# Nanobody mutations against an Arenimonas antitoxin-domain protein

The target is the antitoxin Xre/MbcA/ParS-like toxin-binding domain-containing protein from Arenimonas.

Target sequence: MTNSSVTNLDTKRVLAAADLVTGDRKESLAWLKSPLSAFGGHTPEALITLGRTKDVIRYLESLSNGYVG

Starting nanobody, numbered sequentially along the chain: QVQLVESGGGLAQAGGSLRLSCAASGRTDSIFLMAWFRQPPGKEREFVAAGRTSSGSTYYADSVKGRFTISRDNAKNTVYLQMNSLKPEDTAVYYCAAANISVYGNPLAVEYWGQGTQVTVSS

A model of the two together, with the target as the first chain:
């Protein structure tokens, strides 16, 4: 049974993490709907619904941690 | 699915210029970064230049800054690399790259790669 309140909170957490990477809320929102090859074509939005929110946040962190802009 | 097709590679003399093109096709509405990487002979693939599709902000590797310019066509899905003052060390296979998140310089963020186009600069 899906809990909408938990999914809403998780979506806010992922968007906050994505905003740190993108610097643009519009880009972060579009990214939520973008298929990721690292996750077999699942979107971040789908991964949140599947209970994989921590995997999405870890992925965002991995893109940033070795990166010097 | 997104396909990237590079063109414009070839032979140049040192001090010369080349212009590379990359046309993106398919589901391109989620591409937020287009970039060029290159792989010199016997070396790892390295970052060259990137442009954000939203703001138009551009980023360059130190080795090409001031000599190379990344730009976009108004059609949104074609990116160019103008390469001026070419040096023999610019010899490489140049790859177009596209990402659905604006993280430049990190090849792990790249979602789609082109097949590459050879650039050879003779002394």
């Amino acid at each position: 049974m899906t809990n909408s309140s938990v999914t809403n909170l998780d979506t806010k957490r992922v968007l906050a993490a994505a905003d740190l990477v993108t610097g643009d809320r519009k880009e972060s929102l579009a990214w939520l709907k973008s298929p990721l090859s690292a996750f077999g074509g699942h979107t971040p939005e789908a991964l949140i619904t599947l209970g994989r929110t921590k995997d999405v946040i870890r992925y965002l962190e991995s893109l940033s941690n070795g990166y010097v802009g | 699915q997104v396909q990237l097709v590079e063109s414009g590679g070839g032979l140049a003399q040192a001090g010369g210029s080349l212009r590379l093109s990359c046309a993106a096709s398919g589901r391109t509405d989620s591409i937020f970064l287009m970039a060029w990487f290159r792989q010199p002979p016997g070396k790892e693939r390295e970052f060259v230049a990137a442009g954000r599709t939203s703001s138009g902000s551009t980023y360059y590797a130190d080795s090409v800054k001031g000599r190379f310019t990344i730009s976009r066509d108004n059609a949104k899905n074609t990116v160019y690399l103008q390469m001026n003052s070419l040096k023999p060390e610019d010899t490489a296979v140049y790859y177009c790259a596209a990402a659905n998140i604006s993280v430049y310089g990190n090849p792990l963020a790249v979602e789609y790669w082109g097949q590459g186009t050879q650039v050879t600069v003779s002394s």

All structures and outcomes here are computed predictions, not laboratory measurements.

## Trial 1: I101->F and E111->W

Per the model, the CDR3 mutations I101->F and E111->W probably lower affinity sharply relative to the starting design, which remains the reference. There, binder I101 sits against target helix residues V21, T22, W31 and L63, while binder E111 hydrogen-bonds to the backbone and side chain of target S37. The variant cannot be placed reliably. Crowding and lost hydrogen bonds are both plausible causes.

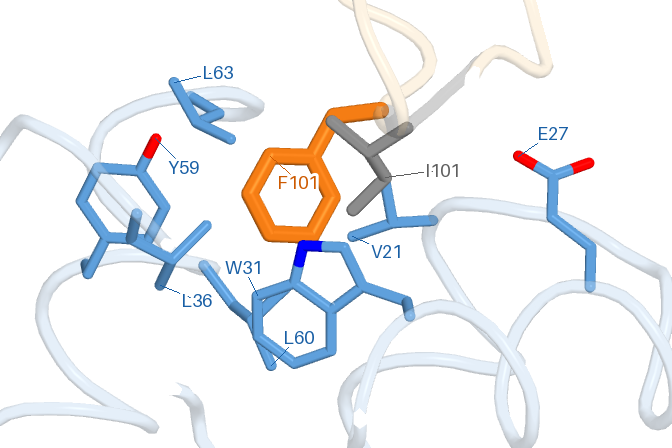
I101->F is overlaid on the reference pose near target V21, W31 and L63, with the old side chain gray, the new one orange and target residues blue. Only one of the repeated predictions is pictured each time, with dashes for its possible hydrogen bonds; some don't hold up in repeat predictions, and the text doesn't count them.

## Trial 2: S54->R and N100->M

Applied to the reference, S54->R in CDR2 and N100->M in CDR3 are predicted to strongly disfavor binding and are discarded. Binder S54 only grazes target D24, whereas N100 rests on target S34 and hydrogen-bonds to the P35 backbone. Both replacements are longer, but with no dependable model of the complex, neither can be singled out.

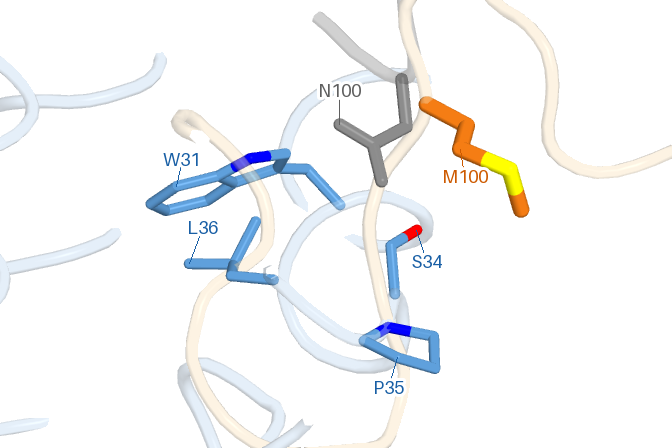
N100->M is overlaid on the reference pose beside target S34, P35 and L36.

## Trial 3: Y104->W

All told, the Y104->W variant is expected to bind about as well as the reference, which is retained. Both tyrosine and tryptophan at this CDR3 position lie against target loop residue Y67. One large aromatic side chain apparently serves as well as the other.

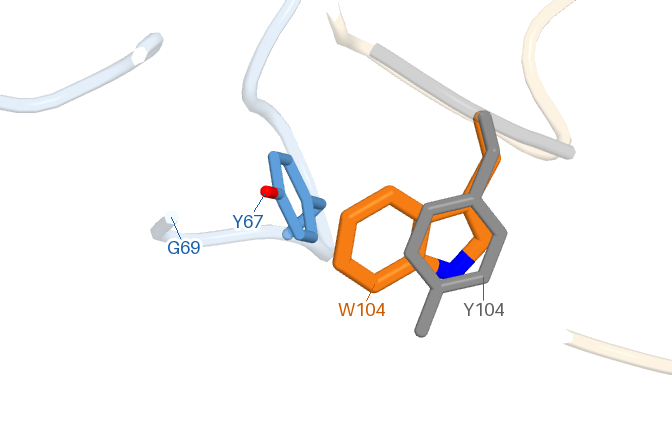
Y104->W is shown with target Y67 and G69.

## Trial 4: R27->E and I101->V

The model suggests that R27->E with I101->V greatly lowers affinity, so the pair is dropped. Binder R27, in CDR1, has no persistent target contact, while I101 fills the largely hydrophobic patch around target V21 and W31. No clear binding mode emerges. Valine may underfill the patch, although the CDR1 charge reversal could also be responsible.

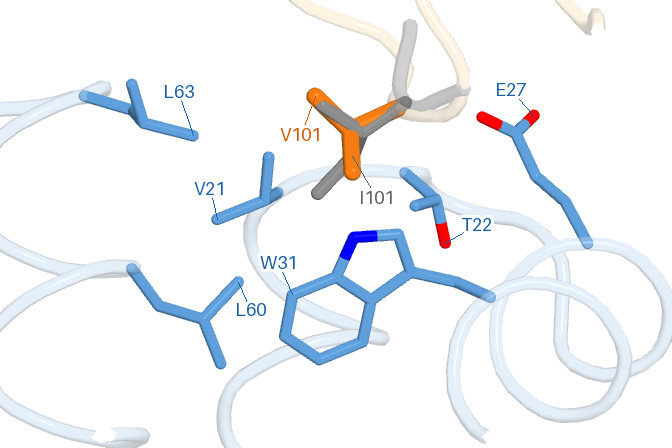
I101->V is overlaid on the reference pose among target V21, T22, W31 and L63.

## Trial 5: F32->N

Introduced into the reference, F32->N heavily disfavors predicted binding and is not kept. The CDR1 phenylalanine covers target helix residues E27 and A30, and the variant's placement is uncertain. A small polar amide is probably a poor substitute for a broad nonpolar ring on this surface.

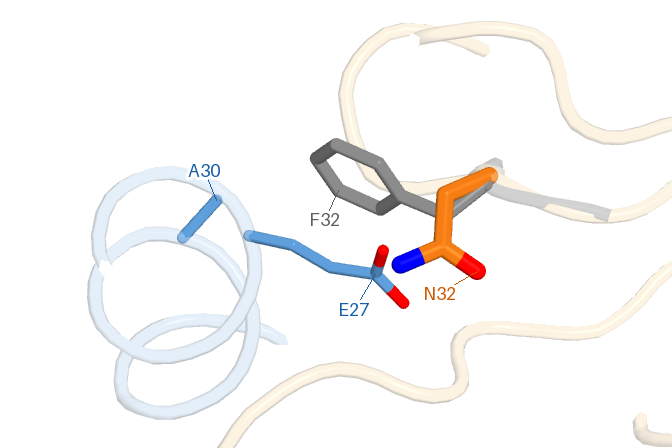
F32->N is overlaid on the reference pose next to target E27 and A30.

## Trial 6: E111->M

Overall, the E111->M variant is predicted to bind far more weakly, leaving the reference unchanged. It has no well-defined pose. Methionine has roughly the reach of glutamate but lacks the carboxylate that hydrogen-bonds to target S37, which suggests that length alone is insufficient at this loop.

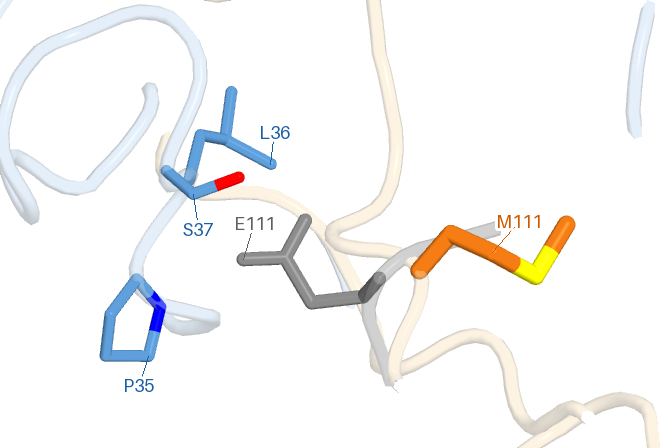
E111->M is overlaid on the reference pose by target P35, L36 and S37.

## Trial 7: N100->L

According to the model, N100->L probably boosts affinity, and this variant becomes the reference. The binder's asparagine contacts target S34 and hydrogen-bonds to the P35 backbone; leucine gives up both and leans on target L36 instead. Nonpolar contact with this loop seems to outweigh the lost hydrogen bond. Methionine is also nonpolar, but its pairing with S54->R in trial 2 prevents a direct comparison.

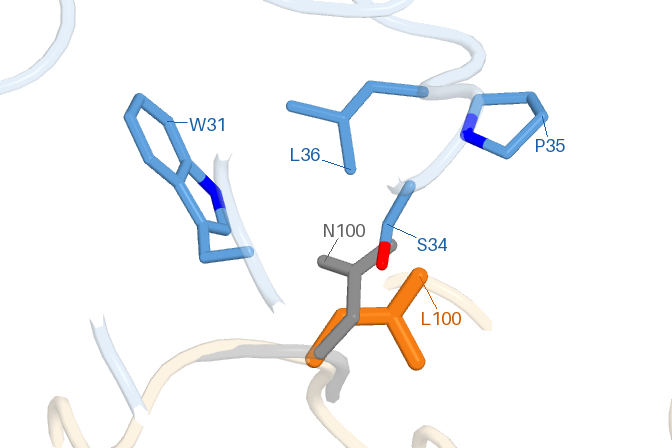
N100->L is shown with target W31, S34, P35 and L36.

## Trial 8: V103->I and Y104->G

Added to the new reference, V103->I and Y104->G are computed to be highly unfavorable for binding and are set aside. Binder V103 meets target L63 and Y104 meets target Y67, but the variant yields no trustworthy arrangement. Glycine removes a whole ring and may loosen CDR3, while isoleucine adds bulk; their effects cannot be separated.

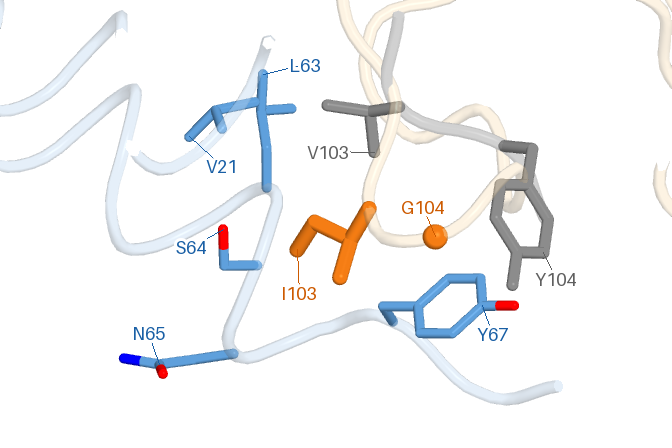
V103->I and Y104->G are overlaid on the reference pose near target L63 and Y67.

## Trial 9: E111->S

On balance, the E111->S variant is expected to bind much more weakly and is not adopted. The model no longer settles on a pose. Serine can form hydrogen bonds, but it is neutral and probably too short to reach target S37 as glutamate does. Together with the methionine result, this suggests a need for both reach and a strong acceptor.

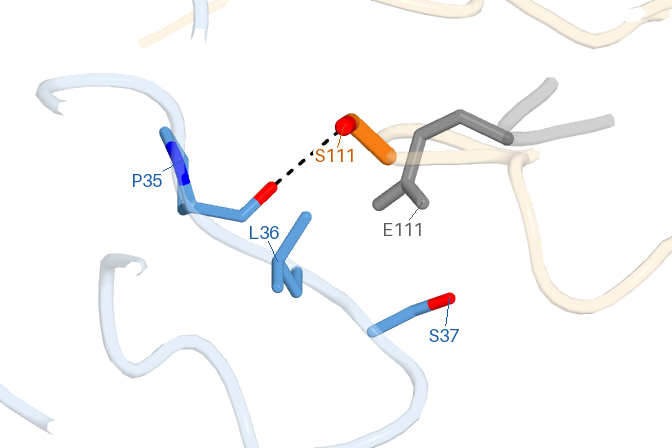
E111->S is shown with target P35, L36 and S37.

## Trial 10: S102->A

Per the model, S102->A probably reduces affinity substantially, so the reference stands. This CDR3 serine hydrogen-bonds to target E27 through both backbone and side chain, whereas alanine only brushes target V21 and E27. Binder S54 gains a hydrogen bond to E27, but that apparently does not make up for the serine's anchoring.

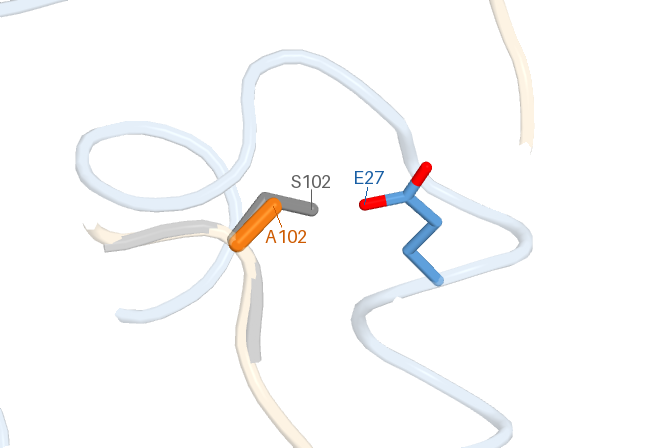
S102->A is shown beside target E27.

## Trial 11: F32->Y and S102->Q

Applied together, F32->Y and S102->Q are predicted to strongly disfavor binding, and neither is retained. Both binder positions contact target E27, and F32 also covers A30. An added hydroxyl and a longer amide could crowd this region, but the modelled complex is too uncertain to show which matters.

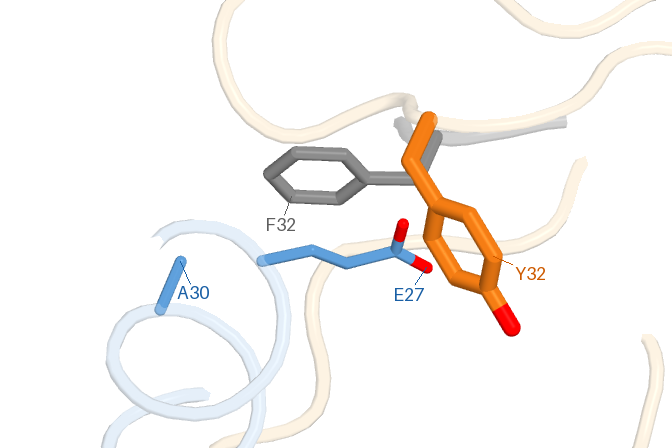
F32->Y is overlaid on the reference pose near target E27 and A30.

## Trial 12: Y104->H

All told, the Y104->H variant has far weaker predicted binding and is discarded. The reference tyrosine lies against target Y67, while the histidine variant finds no convincing placement. Since tryptophan is tolerated in trial 3, the smaller, more polar imidazole may simply offer too little hydrophobic surface.

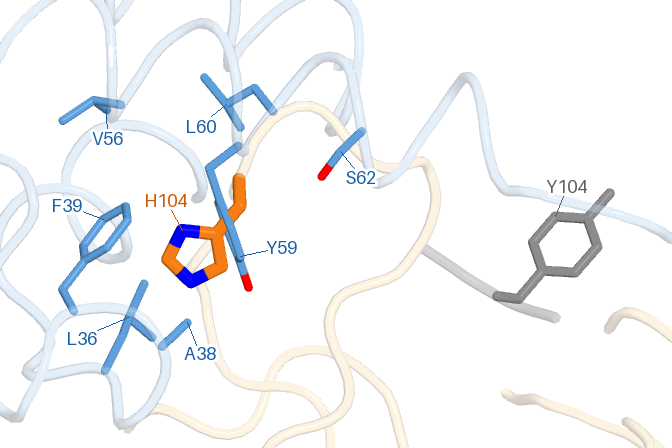
Y104->H is overlaid on the reference pose, with target L36, F39, Y59 and L60 among the residues drawn.

## Trial 13: S30->E

The model indicates that S30->E probably lowers affinity steeply, and the reference is unchanged. Binder S30, in CDR1, makes only glancing contact with target loop residue S34, and the variant's pose is unresolved. So light a contact does not explain the loss, though added length or negative charge may be unwelcome here.

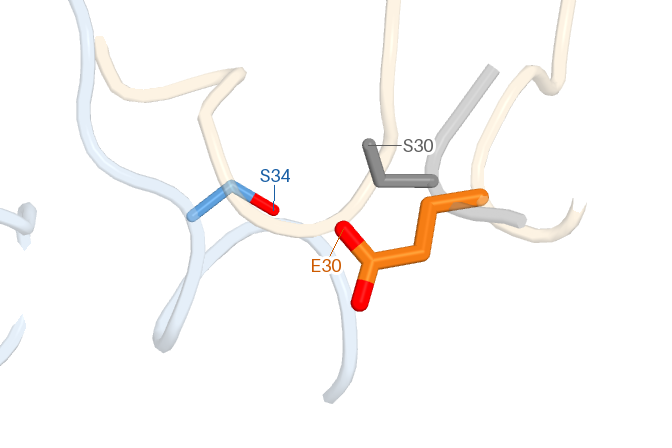
S30->E is overlaid on the reference pose next to target S34.

## Trial 14: R52->S

Made in the reference, R52->S is expected to disfavor binding severely and is not carried forward. The CDR2 arginine hydrogen-bonds to the backbone of target T22 and forms a salt bridge with target E27. With serine, no reliable complex is obtained. The position may need a long, positively charged side chain near the target's acidic D24 and E27.

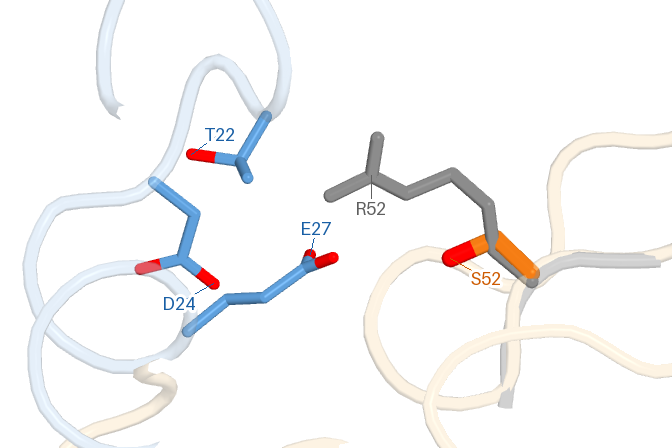
R52->S is overlaid on the reference pose by target T22, D24 and E27.

## Trial 15: I101->F

Taken alone, the I101->F variant is predicted to bind much more weakly, so isoleucine stays. In this reference, I101 nestles against target V21, T22 and W31; with phenylalanine the binding mode is unclear. This mutation from trial 1 is thus damaging even without E111->W, possibly because a rigid ring does not fit the patch.

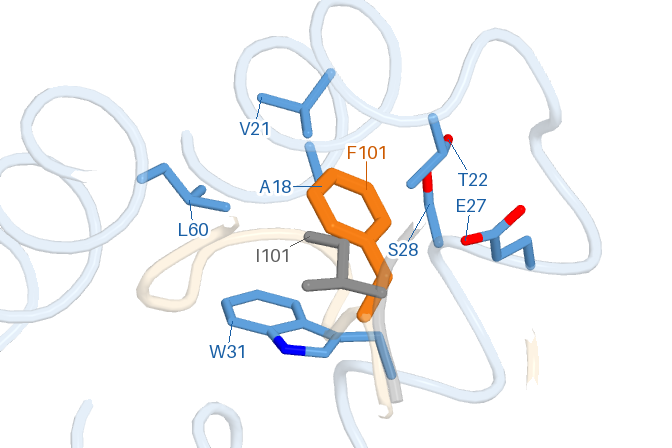
I101->F is overlaid on the reference pose among target V21, T22, W31 and L60.

## Trial 16: S30->N and R52->K

Per the model, S30->N with R52->K probably raises affinity, and both join L100 in the new reference. Binder N30 forms a hydrogen bond to target S34, which serine scarcely reaches. K52 loses the arginine's hydrogen bond and salt bridge and only skims target T22, so those contacts are dispensable in this combination. Unlike serine, lysine preserves length and positive charge, which may suffice. Neither mutation is tested alone, so the gain belongs to the pair.

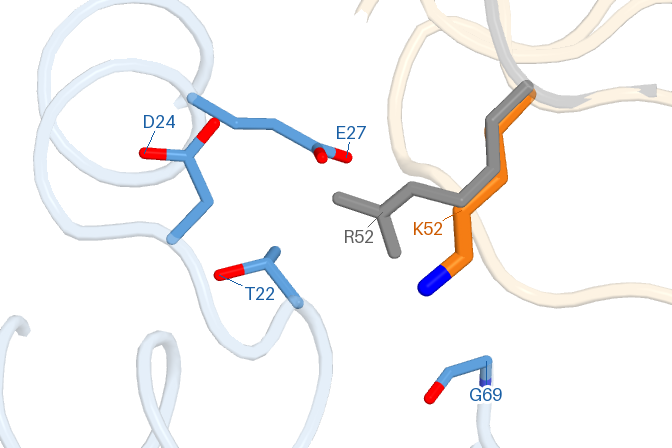
R52->K is shown with target T22, D24 and E27.

## Trial 17: I101->L and G105->S

Applied to this reference, the CDR3 mutations I101->L and G105->S greatly disfavor modelled binding and are dropped. Leucine keeps contact with target T22 and W31 but loses V21 and L63. Binder G105 grazes target Y67, whereas serine makes no lasting contact. Binder V103 also leaves target L63, while N106 gains a hydrogen bond to the L63 backbone. CDR3 appears to sit less snugly, which could stem from either mutation.

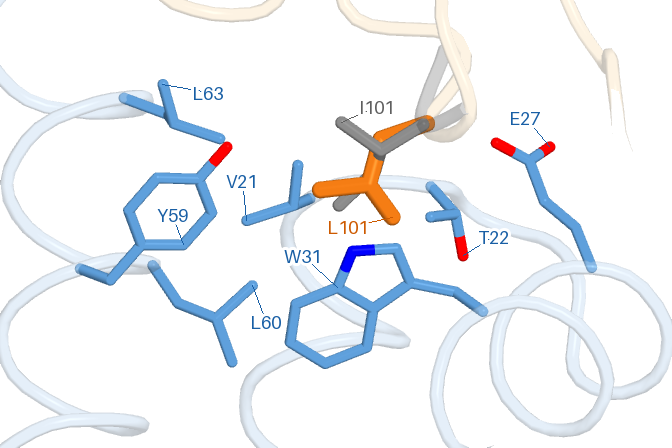
I101->L is shown among target V21, T22, W31 and L63.

## Trial 18: S102->G

Overall, the S102->G variant is expected to bind far more weakly, and the reference is kept. Glycine preserves the backbone hydrogen bond to target E27 but cannot supply the side-chain one. Alanine also lacks the hydroxyl and fares poorly, pointing to that group as important, although glycine's flexibility may contribute.

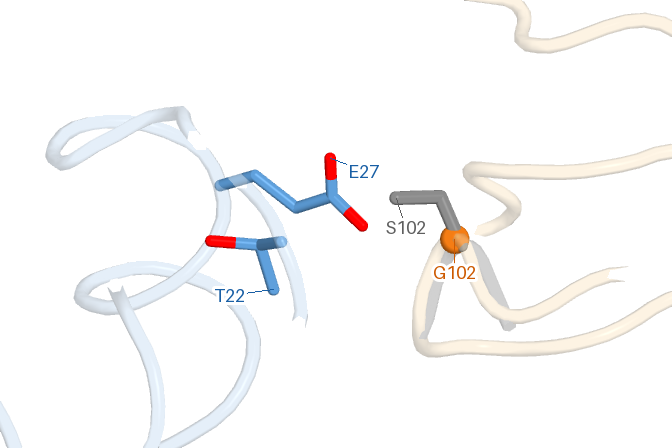
S102->G is shown with target T22 and E27.

## The resulting design

The best design is the trial 16 variant, carrying S30->N, R52->K and N100->L. Its predicted binding is far better than that of the starting nanobody, and its interface is modelled with moderate confidence.

Final sequence: QVQLVESGGGLAQAGGSLRLSCAASGRTDNIFLMAWFRQPPGKEREFVAAGKTSSGSTYYADSVKGRFTISRDNAKNTVYLQMNSLKPEDTAVYYCAAALISVYGNPLAVEYWGQGTQVTVSS

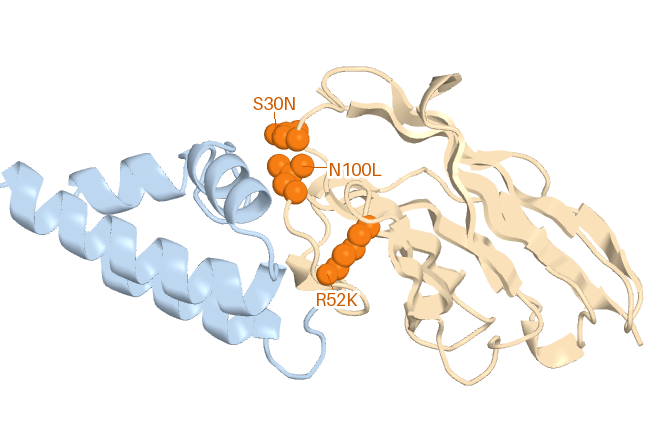
The whole final complex is shown with the target pale blue, the binder pale orange and side chains that differ from the start as orange spheres.

## What the predictions favor

The predictions favor an interface carried mainly by CDR3. Its nonpolar core places binder I101 against target V21, T22, W31 and L63, L100 against target L36, and V103 and A109 against target L63. Isoleucine is preferred at 101: phenylalanine is unfavorable alone, and valine and leucine appear only in unfavorable pairs. Binder position 104 favors a large aromatic, tyrosine or tryptophan, although its contact with target Y67 is not among those that persist in the final model.

The favored polar anchors are a small hydroxyl at binder 102 for target E27 and a long carboxylate at binder 111 for target S37. In CDR1, phenylalanine at 32 covers target E27 and A30. A neutral amide at 30, bonded to target S34, is favored in combination with lysine at CDR2 position 52.

The models argue against removing the hydroxyl at 102, replacing the glutamate at 111 with methionine or serine, and shrinking the rings at 32 or 104 to smaller polar groups. They likewise disfavor glutamate at 30 and serine at 52.